Client: What are we starting with, and how does the binder sit?

Consultant: The target is a DUF448 domain-containing protein from an Actinomycetes bacterium. Every structure and effect here comes from a computer model's assessment of the interface, not from measurement.

Client: For reference, the target sequence is: MSPVRTCVGCREQAPSNEMLRCTTDGIRVHFGRNEPGRGAWTHPLEACVTQADRRRAWSRALKVAGPLDTSALLEELLVKNGHERAV

The starting nanobody, numbered sequentially along its chain, is: QVQLVESGGGVVQPGRSLRLSCAASGSLSNLIVMGWYRQAPGKQRELVASIASGSGATNYADSVKGRFTISRDNSKNTMYLQMNSLKPEDTAVYYCYALLWEEDESGREYPLAYWGQGTQVTVSS

This is the structural model for those sequences.
Amino acid sequence: MSPVRTCVGCREQAPSNEMLRCTTDGIRVHFGRNEPGRGAWTHPLEACVTQADRRRAWSRALKVAGPLDTSALLEELLVKNGHERAV
Amino acid sequence: QVQLVESGGGVVQPGRSLRLSCAASGSLSNLIVMGWYRQAPGKQRELVASIASGSGATNYADSVKGRFTISRDNSKNTMYLQMNSLKPEDTAVYYCYALLWEEDESGREYPLAYWGQGTQVTVSS
Repeated sequence: MSPVRTCVGCREQAPSNEMLRCTTDGIRVHFGRNEPGRGAWTHPLEACVTQADRRRAWSRALKVAGPLDTSALLEELLVKNGHERAV
Repeated sequence: QVQLVESGGGVVQPGRSLRLSCAASGSLSNLIVMGWYRQAPGKQRELVASIASGSGATNYADSVKGRFTISRDNSKNTMYLQMNSLKPEDTAVYYCYALLWEEDESGREYPLAYWGQGTQVTVSS
């Protein structure tokens, strides 16, 4: 069973298997399903990521001081990130 | 490894309909969401519609609500976009999109987007 989580952007609930888990190293926010530490959840939608940015929701949800760099999240959502597929 | 192949694009007059199809091959067991993006000349790629893997919950761009309908068949290997009441503003290349959790060699799970090659939709008198 997939637990229900609240989207940090739109505040609507959904099963976690339809959402992306976000974590932080204290500086940047990245997607990572099985990374250790506190997580925050978002729908896989640009609008939800952007709304969370505008509401400054990432720092609150992840329980860290100060602003976090979220610039990579939209890239990770749409474009292949730095992890290459096997050649 | 997922491959996506779009079909159904074409040239139509305003007010007409088209149905786009996206055939997926490969394993979709870790699918998060599928959807359609479009890109008009000189514009950024934008989300048109998406459908969640489990619940089938849908999301639509405001510009297409009430006119476009996204669906998947029971096999979950083909996704459709029914485009009604087409307008010249809908002219774009339409891309099929799927987002899946993938695992790297260290066992870390990350999202990976797969894209089709695109199909042209032109709405013109």

Consultant: Binder Ile32 and Val33 in CDR1 rest against target Pro44. In CDR2, Ser55 hydrogen-bonds to target Glu18 and Asn59 meets target Leu45. In CDR3, Trp101 covers target Leu20, Gly32 and Arg33, and Glu109 forms a salt bridge with that arginine. Binder Tyr37, Ala113 and Trp115 gather around target Leu78, while binder Tyr97 hydrogen-bonds to the backbone of target Leu77. This is our template, the best design so far, on which each round builds.

Client: What's the binding verdict on Asn59Phe with Leu112Asn?

Consultant: Favorable: stronger predicted binding. Phe59 keeps the CDR2 contact with target Leu45. In CDR3, Leu112 only leans on target Lys80, whereas Asn112 also hydrogen-bonds to the backbone of target Asn81. An amide plausibly suits that polar loop, though neither substitution is isolated. Both enter the template.

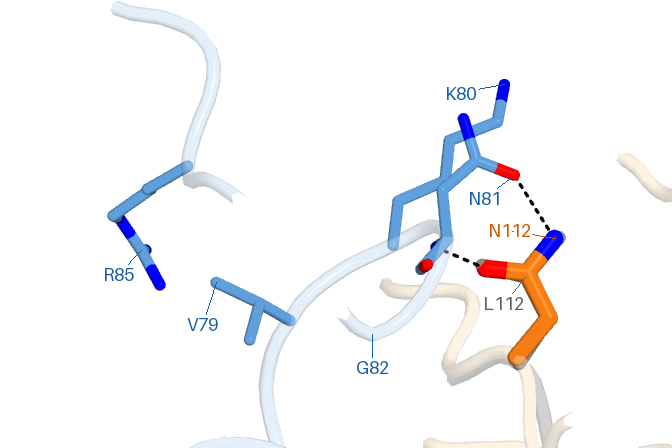
Leu112Asn beside target Lys80 and Asn81, with the old side chain gray, the new one orange and target residues blue. Only one of the repeated predictions is pictured each time, with dashes for its possible hydrogen bonds; the text follows the consensus of the predictions, so the two can differ.

Client: Would Ser55His with Tyr114Gln be a gain or a loss?

Consultant: A predicted loss. His55 reaches target Pro15 and still hydrogen-bonds to target Glu18, but the bond from its own backbone disappears. In CDR3, Gln114 gives up the tyrosine's contact with target Lys80, perhaps for want of a ring to lie along the lysine. The template stays.

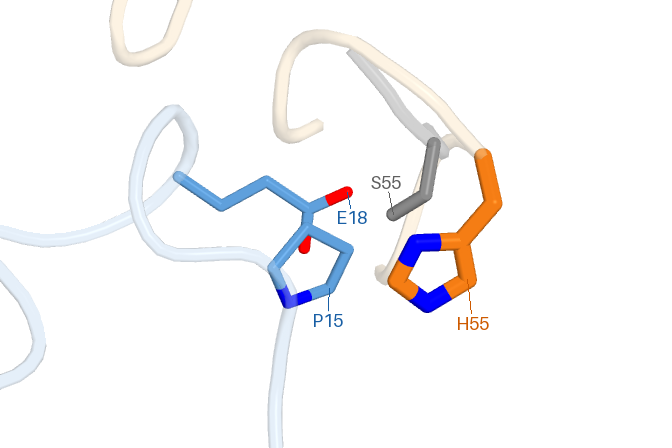
Ser55His with target Pro15 and Glu18.

Client: How do Asn30Asp, Phe59Asn, Glu109Asp and Asn112Leu affect the bound state?

Consultant: It is destabilised in the model. Asp30 in CDR1 turns a hydrogen bond with target Arg33 into a salt bridge. The shorter Asp109 keeps its own salt bridge but loses the backbone pairing with Arg33. The reversions at 59 and 112 leave only faint contacts, and the pose shifts, so added charge pairing doesn't carry this combination.

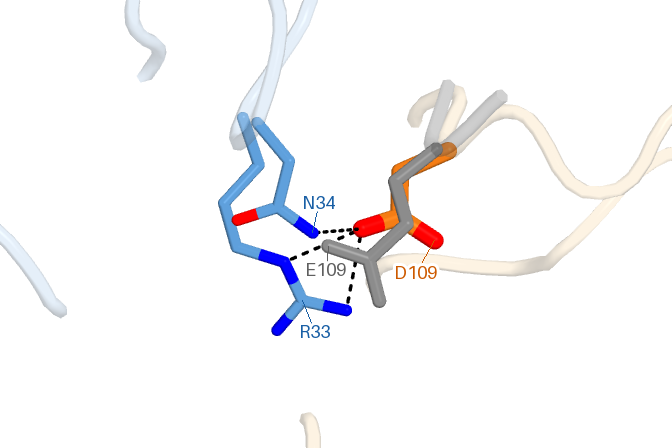
Glu109Asp with target Arg33 and Asn34.

Client: Would Gly54Met with Ser55Gly bind any differently from the template?

Consultant: Yes, more weakly, by prediction. Met54 merely grazes target Asn17, much as glycine does. Gly55 has no hydroxyl to offer target Glu18 and loses its hydrogen bonds there, and the binder shifts. Losing that CDR2 anchor is a plausible cause.

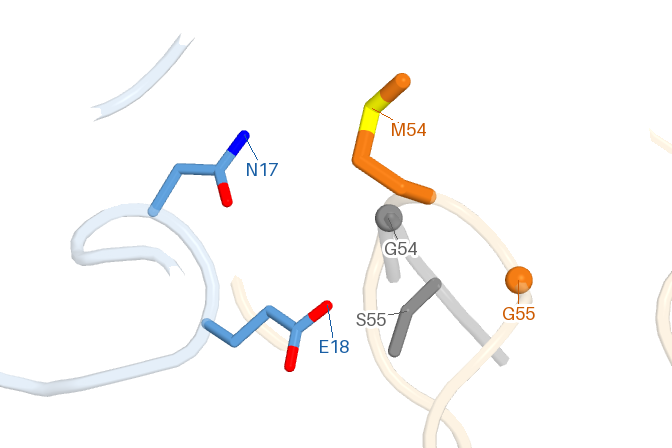
Gly54Met and Ser55Gly near target Asn17 and Glu18.

Client: What's the verdict on Trp101Glu with Tyr110His?

Consultant: Unfavorable: weaker predicted binding. Glu101 forms a salt bridge with target Arg33 but abandons target Leu20 and Gly32. Tyr110 has no steady contact in this template, and His110 only brushes target Phe31 and Glu76. The pose shifts, parting binder Tyr37 from target Leu78. Either substitution could be responsible.

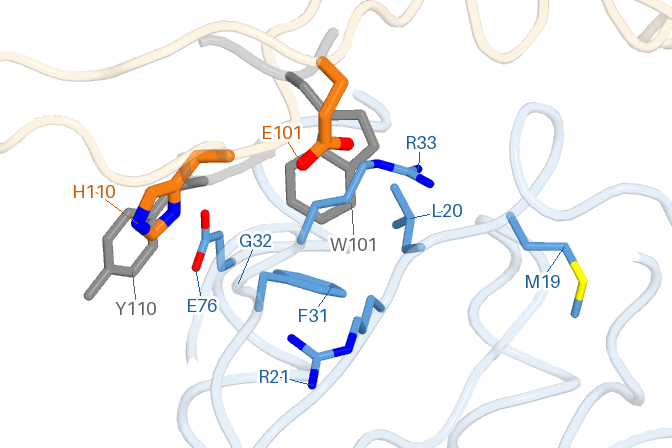
Trp101Glu and Tyr110His with target Leu20, Phe31, Arg33 and Glu76.

Client: Are Asn30Arg, Ser50Asp, Phe59Tyr and Trp101Tyr together a gain or a loss?

Consultant: A large predicted loss. Arg30 replaces a hydrogen bond to target Arg33 with a nearby like charge, which probably repels. Asp50 puts an acid at the fringe of nonpolar target Pro44 and Leu45. Tyr59 still meets Leu45, and Tyr101 keeps target Leu20 and Arg33, but the binder moves and loses contacts at target Leu77 and Leu78.

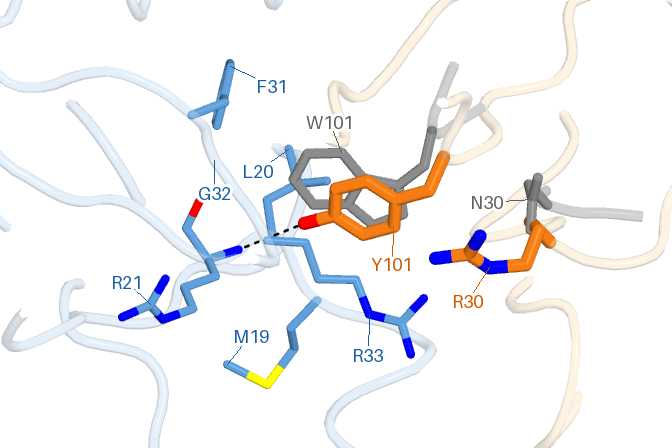
Trp101Tyr and Asn30Arg around target Leu20, Arg21 and Arg33.

Client: What do Phe59Asn, Asp104Asn, Arg108Tyr and Asn112Leu do to the bound state?

Consultant: It is essentially unaltered in the model. In CDR3, position 104 has no steady contact either way, and Tyr108 stays against target Glu35 without arginine's salt bridge. Leu112 loses the hydrogen bond to target Asn81, but binder Ala113 gains a backbone bond with target Val79. These may offset each other, and the template stays.

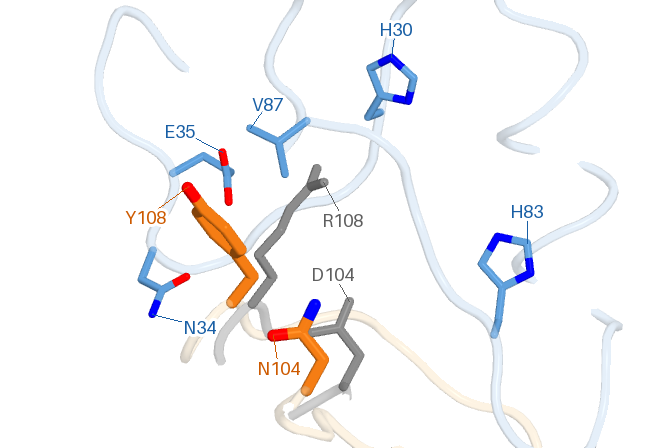
Arg108Tyr and Asp104Asn with target His30, Glu35 and His83.

Client: Would Leu31Ser with Ile32Tyr change how the binder binds?

Consultant: Yes, it is predicted to bind far more weakly. In the template, binder Leu31 skims target Asn17 and binder Ile32 rests on target Glu18. The variant has no reliable placement, so its contacts can't be read. Tyrosine may be too bulky here, or serine may unsettle CDR1.

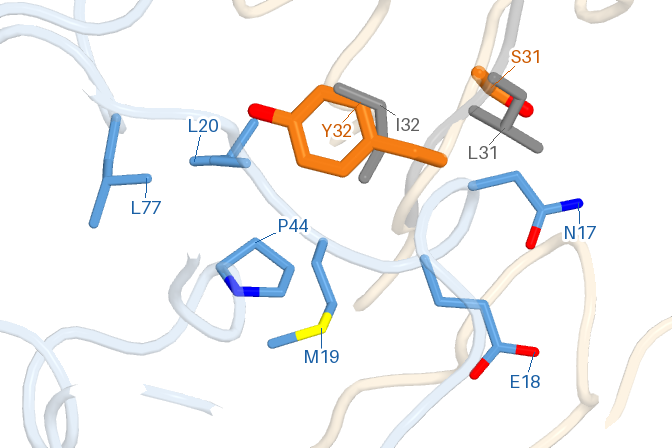
Ile32Tyr and Leu31Ser, laid onto the earlier design's pose, near target Asn17, Glu18 and Pro44.

Client: What's the binding verdict on Gly54His with Pro111Thr?

Consultant: Unfavorable: much weaker predicted binding. Binder Gly54 sits at the edge of target Asn17 and Glu18, and Pro111 lies against target Leu20 and Phe31. The model can't settle on a pose for the variant. Proline's rigid, nonpolar ring may both shape CDR3 and suit that patch, though the histidine could also matter.

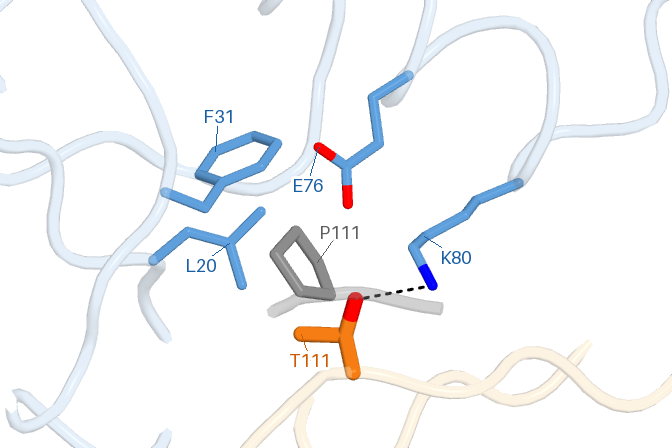
Pro111Thr with target Leu20 and Phe31.

Client: Would Ser55Asp with Ala113Lys be a gain or a loss?

Consultant: A large predicted loss. Asp55 keeps a backbone hydrogen bond to target Glu18 but sets acid beside acid. Lys113 trades alanine's contact with target Leu78 for hydrogen bonds to target Leu77 and Asn81, and the pose shifts. Charge repulsion and a long side chain in a snug spot are both suspects.

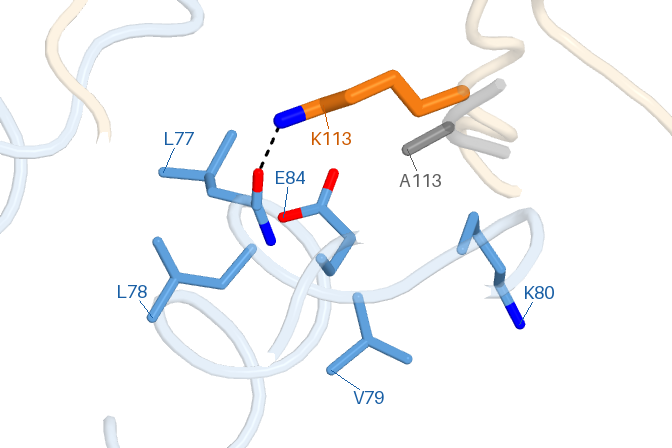
Ala113Lys among target Leu77, Leu78, Val79 and Lys80.

Client: How would you characterise the bound state with Asn30Gly, Val33Ile, Phe59Asn and Arg108Tyr?

Consultant: Destabilised, according to the model. Gly30 drops the hydrogen bond to target Arg33, Ile33 keeps target Pro44, and Asn59 scarcely reaches target Leu45. Tyr108 exchanges the salt bridge with target Glu35 for hydrogen bonds. Nearby, binder Glu109 loses its backbone pairing with Arg33, so a loosened CDR3 may be the cost.

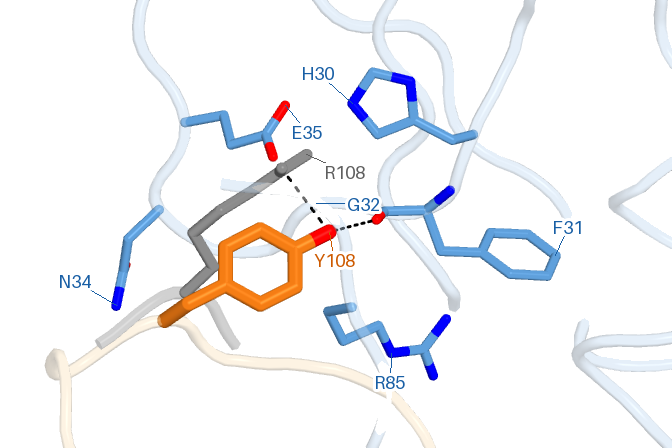
Arg108Tyr with target Phe31, Glu35 and Arg85.

Client: Would Tyr97Ile with Trp101Val bind any differently from the template?

Consultant: Yes, far more weakly in the prediction. Isoleucine cannot make tyrosine's hydrogen bond to the backbone of target Leu77. Valine offers neither tryptophan's breadth across target Leu20, Gly32 and Arg33 nor a charge to pair with the arginine. No dependable pose emerges, so these remain chemical inferences.

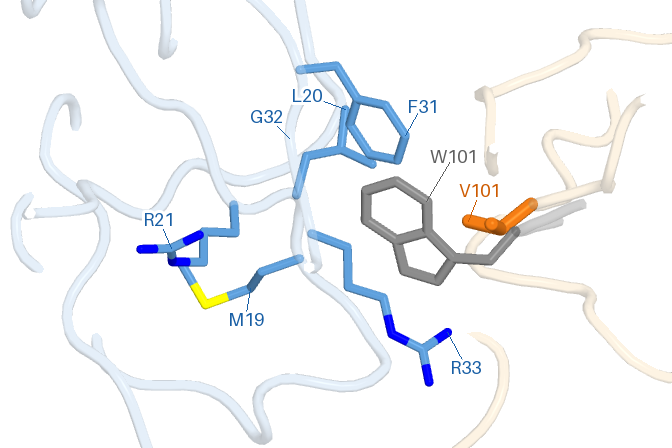
Trp101Val with target Leu20, Gly32 and Arg33.

Client: What's the verdict on Val33Phe with Ala52Asn?

Consultant: Unfavorable: weaker predicted binding. Phe33 extends from target Pro44 to Leu45, and Asn52 in CDR2 adds a hydrogen bond to the backbone of target Asn17. However, binder Ile32, Tyr37 and Leu99 lose contact with target Glu18, Leu78 and Leu20, respectively. The larger side chains may gain locally while spoiling the wider fit.

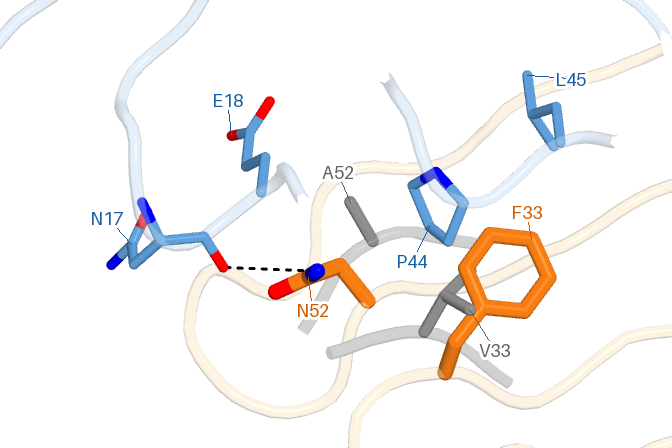
Val33Phe and Ala52Asn with target Asn17, Glu18, Pro44 and Leu45.

Client: Is Phe59Asn with Trp101Glu a gain or a loss?

Consultant: A predicted gain. Asn59 still meets target Leu45. Glu101 gives up target Leu20 and Gly32 but forms a salt bridge with target Arg33, as binder Glu109 loses its own. The same glutamate accompanies a loss alongside Tyr110His, so context seems to matter, and the contacts don't fully explain the gain. Both substitutions enter the template.

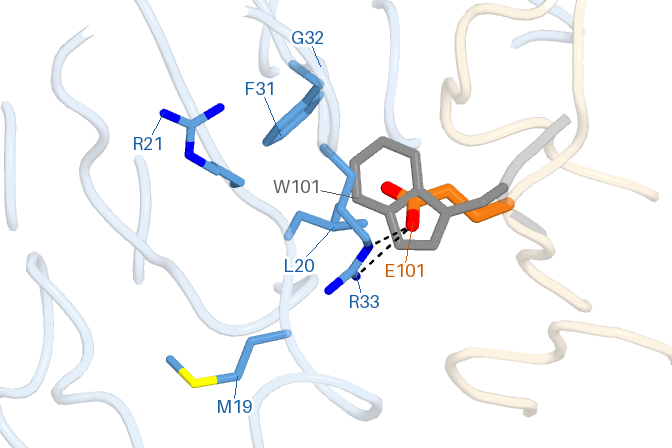
Trp101Glu with target Leu20, Gly32 and Arg33.

Client: How do Asn30Gly, Ala52Val, Glu101Trp and Asp104Asn affect the bound state?

Consultant: It is stabilised in the model. Trp101 spreads over target Leu20, Phe31, Gly32 and Arg33, and binder Glu109 regains its salt bridge, so the arginine has both a ring and an acid against it. Val52 offers target Glu18 more surface than alanine, while positions 30 and 104 have little or no contact before or after. No substitution earns the credit alone, and all four join the template.

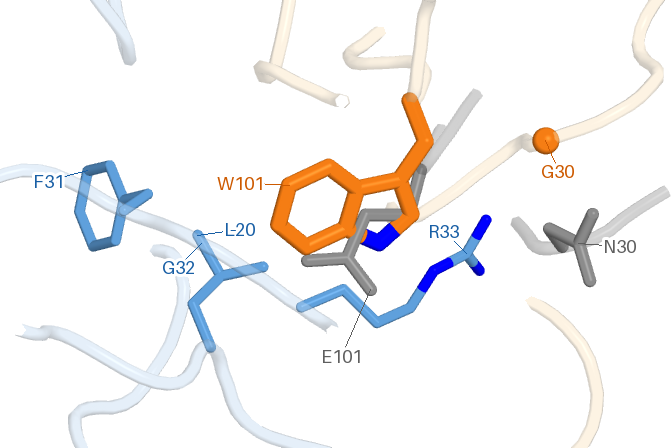
Glu101Trp and Asn30Gly with target Leu20, Phe31, Gly32 and Arg33.

Client: Would Val33Leu with Ala113Asn bind any differently from that template?

Consultant: Yes, far more weakly, by prediction. Leu33 retains target Pro44. Where alanine fits against target Leu78 and Val79, Asn113 touches Leu77, Leu78 and Lys80 and hydrogen-bonds to the backbone of target Glu76. Meanwhile binder Tyr110 loses the contacts it now has with target Glu76 and His83, suggesting that the extra bulk displaces CDR3.

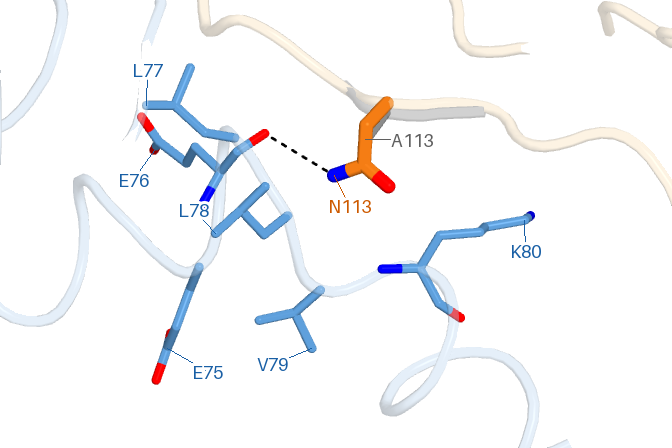
Ala113Asn beside target Glu76, Leu77, Leu78 and Lys80.

Client: What's the binding verdict on Tyr110His with Ala113Ser?

Consultant: Unfavorable: much weaker predicted binding. His110 has no lasting contact where tyrosine meets target Glu76 and His83. Ser113 only skims target Leu78 and Val79. Serine is small, so size alone seems unlikely to explain position 113; its polarity may suit those greasy neighbours poorly.

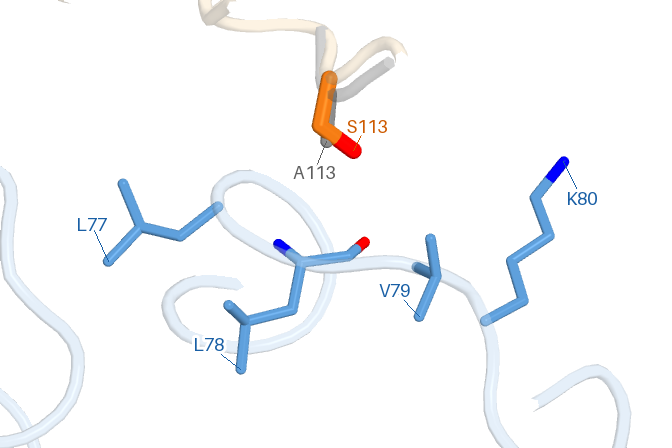
Ala113Ser with target Leu77, Leu78, Val79 and Lys80.

Client: Would Ser55Ala, Arg108Asn, Tyr110Gln and Pro111Leu be a gain or a loss?

Consultant: A large predicted loss. They remove the hydroxyl facing target Glu18, the charge paired with target Glu35, and the rings lying against target Phe31, Glu76 and His83. The variant's placement is too uncertain to read, and the blame can't be divided.

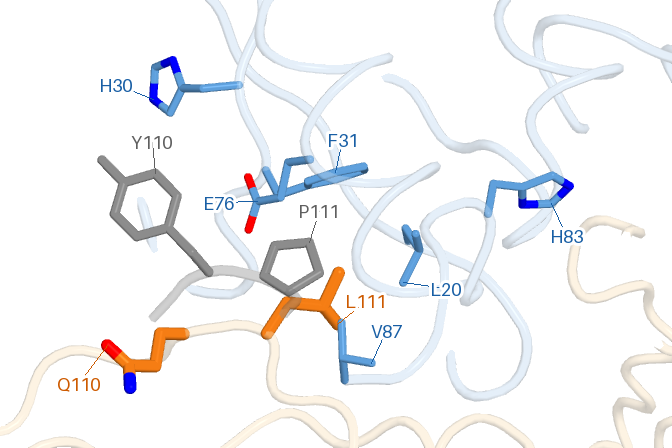
Pro111Leu and Tyr110Gln with target Phe31, Glu76 and His83.

Client: What do Arg108Lys and Tyr110Gln do to the bound state?

Consultant: It is greatly destabilised in the model. Lys108 stays against target Glu35 but, despite its charge, loses the salt bridge and the hydrogen bond to target Phe31's backbone. Gln110 bonds to that backbone instead, leaving target Glu76 and His83, and the pose shifts. Arginine's forked head and tyrosine's ring may both be hard to replace in this template.

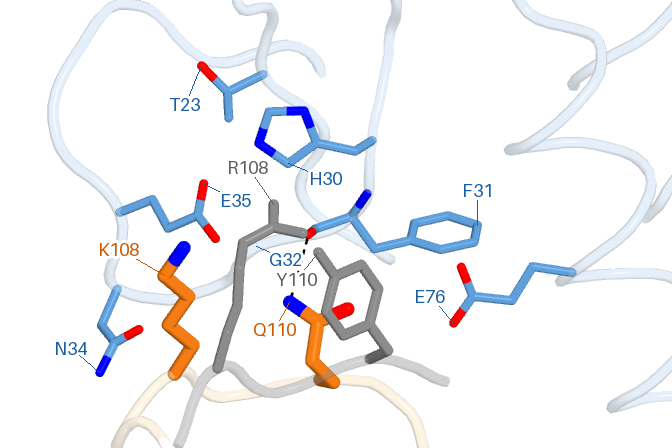
Tyr110Gln and Arg108Lys with target Phe31, Glu35 and Glu76.

Client: Which design comes out best overall?

Consultant: The template carrying Asn30Gly, Ala52Val, Asp104Asn and Leu112Asn relative to the start. It is predicted to bind far better than the starting design, with a confidently modelled interface.

Its sequence is: QVQLVESGGGVVQPGRSLRLSCAASGSLSGLIVMGWYRQAPGKQRELVASIVSGSGATNYADSVKGRFTISRDNSKNTMYLQMNSLKPEDTAVYYCYALLWEENESGREYPNAYWGQGTQVTVSS

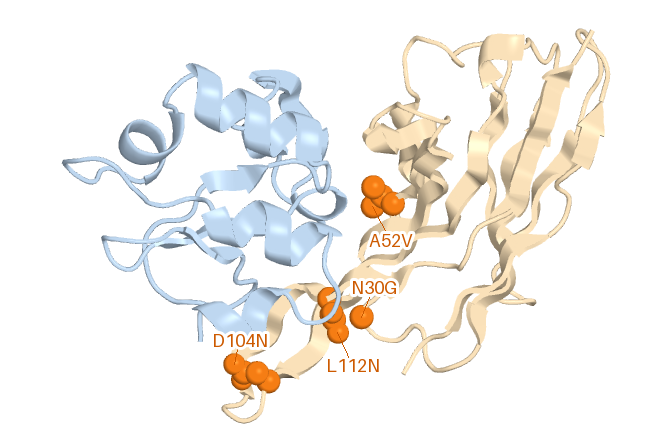
The whole final complex, target pale blue and binder pale orange, with side chains that differ from the start as orange spheres.

Client: So what does this target want from a binder?

Consultant: The predictions favor a CDR3 that combines broad rings with well-placed charges. Binder Trp101 covers target Leu20 and Phe31 through Arg33, although glutamate there also works in one setting. Binder Glu109 pairs with target Arg33 and binder Arg108 with target Glu35, while binder Tyr110 and Pro111 lie against target Glu76.

Around target Leu77 and Leu78, they favor keeping binder Tyr37, Tyr97 and Trp115, with small, nonpolar Ala113 alongside and an amide at 112 for target Asn81. Target Glu18 suits serine at binder 55 with valine at 52, and target Pro44 suits compact aliphatic residues at binder 32 and 33.

They argue against like charges beside target Glu18 or Arg33, bulk or polarity at binder 113, and giving up Ser55, Tyr110 or Pro111. A new hydrogen bond often fails to help when contacts elsewhere are lost. Since every round combines substitutions, each single-position preference remains an inference.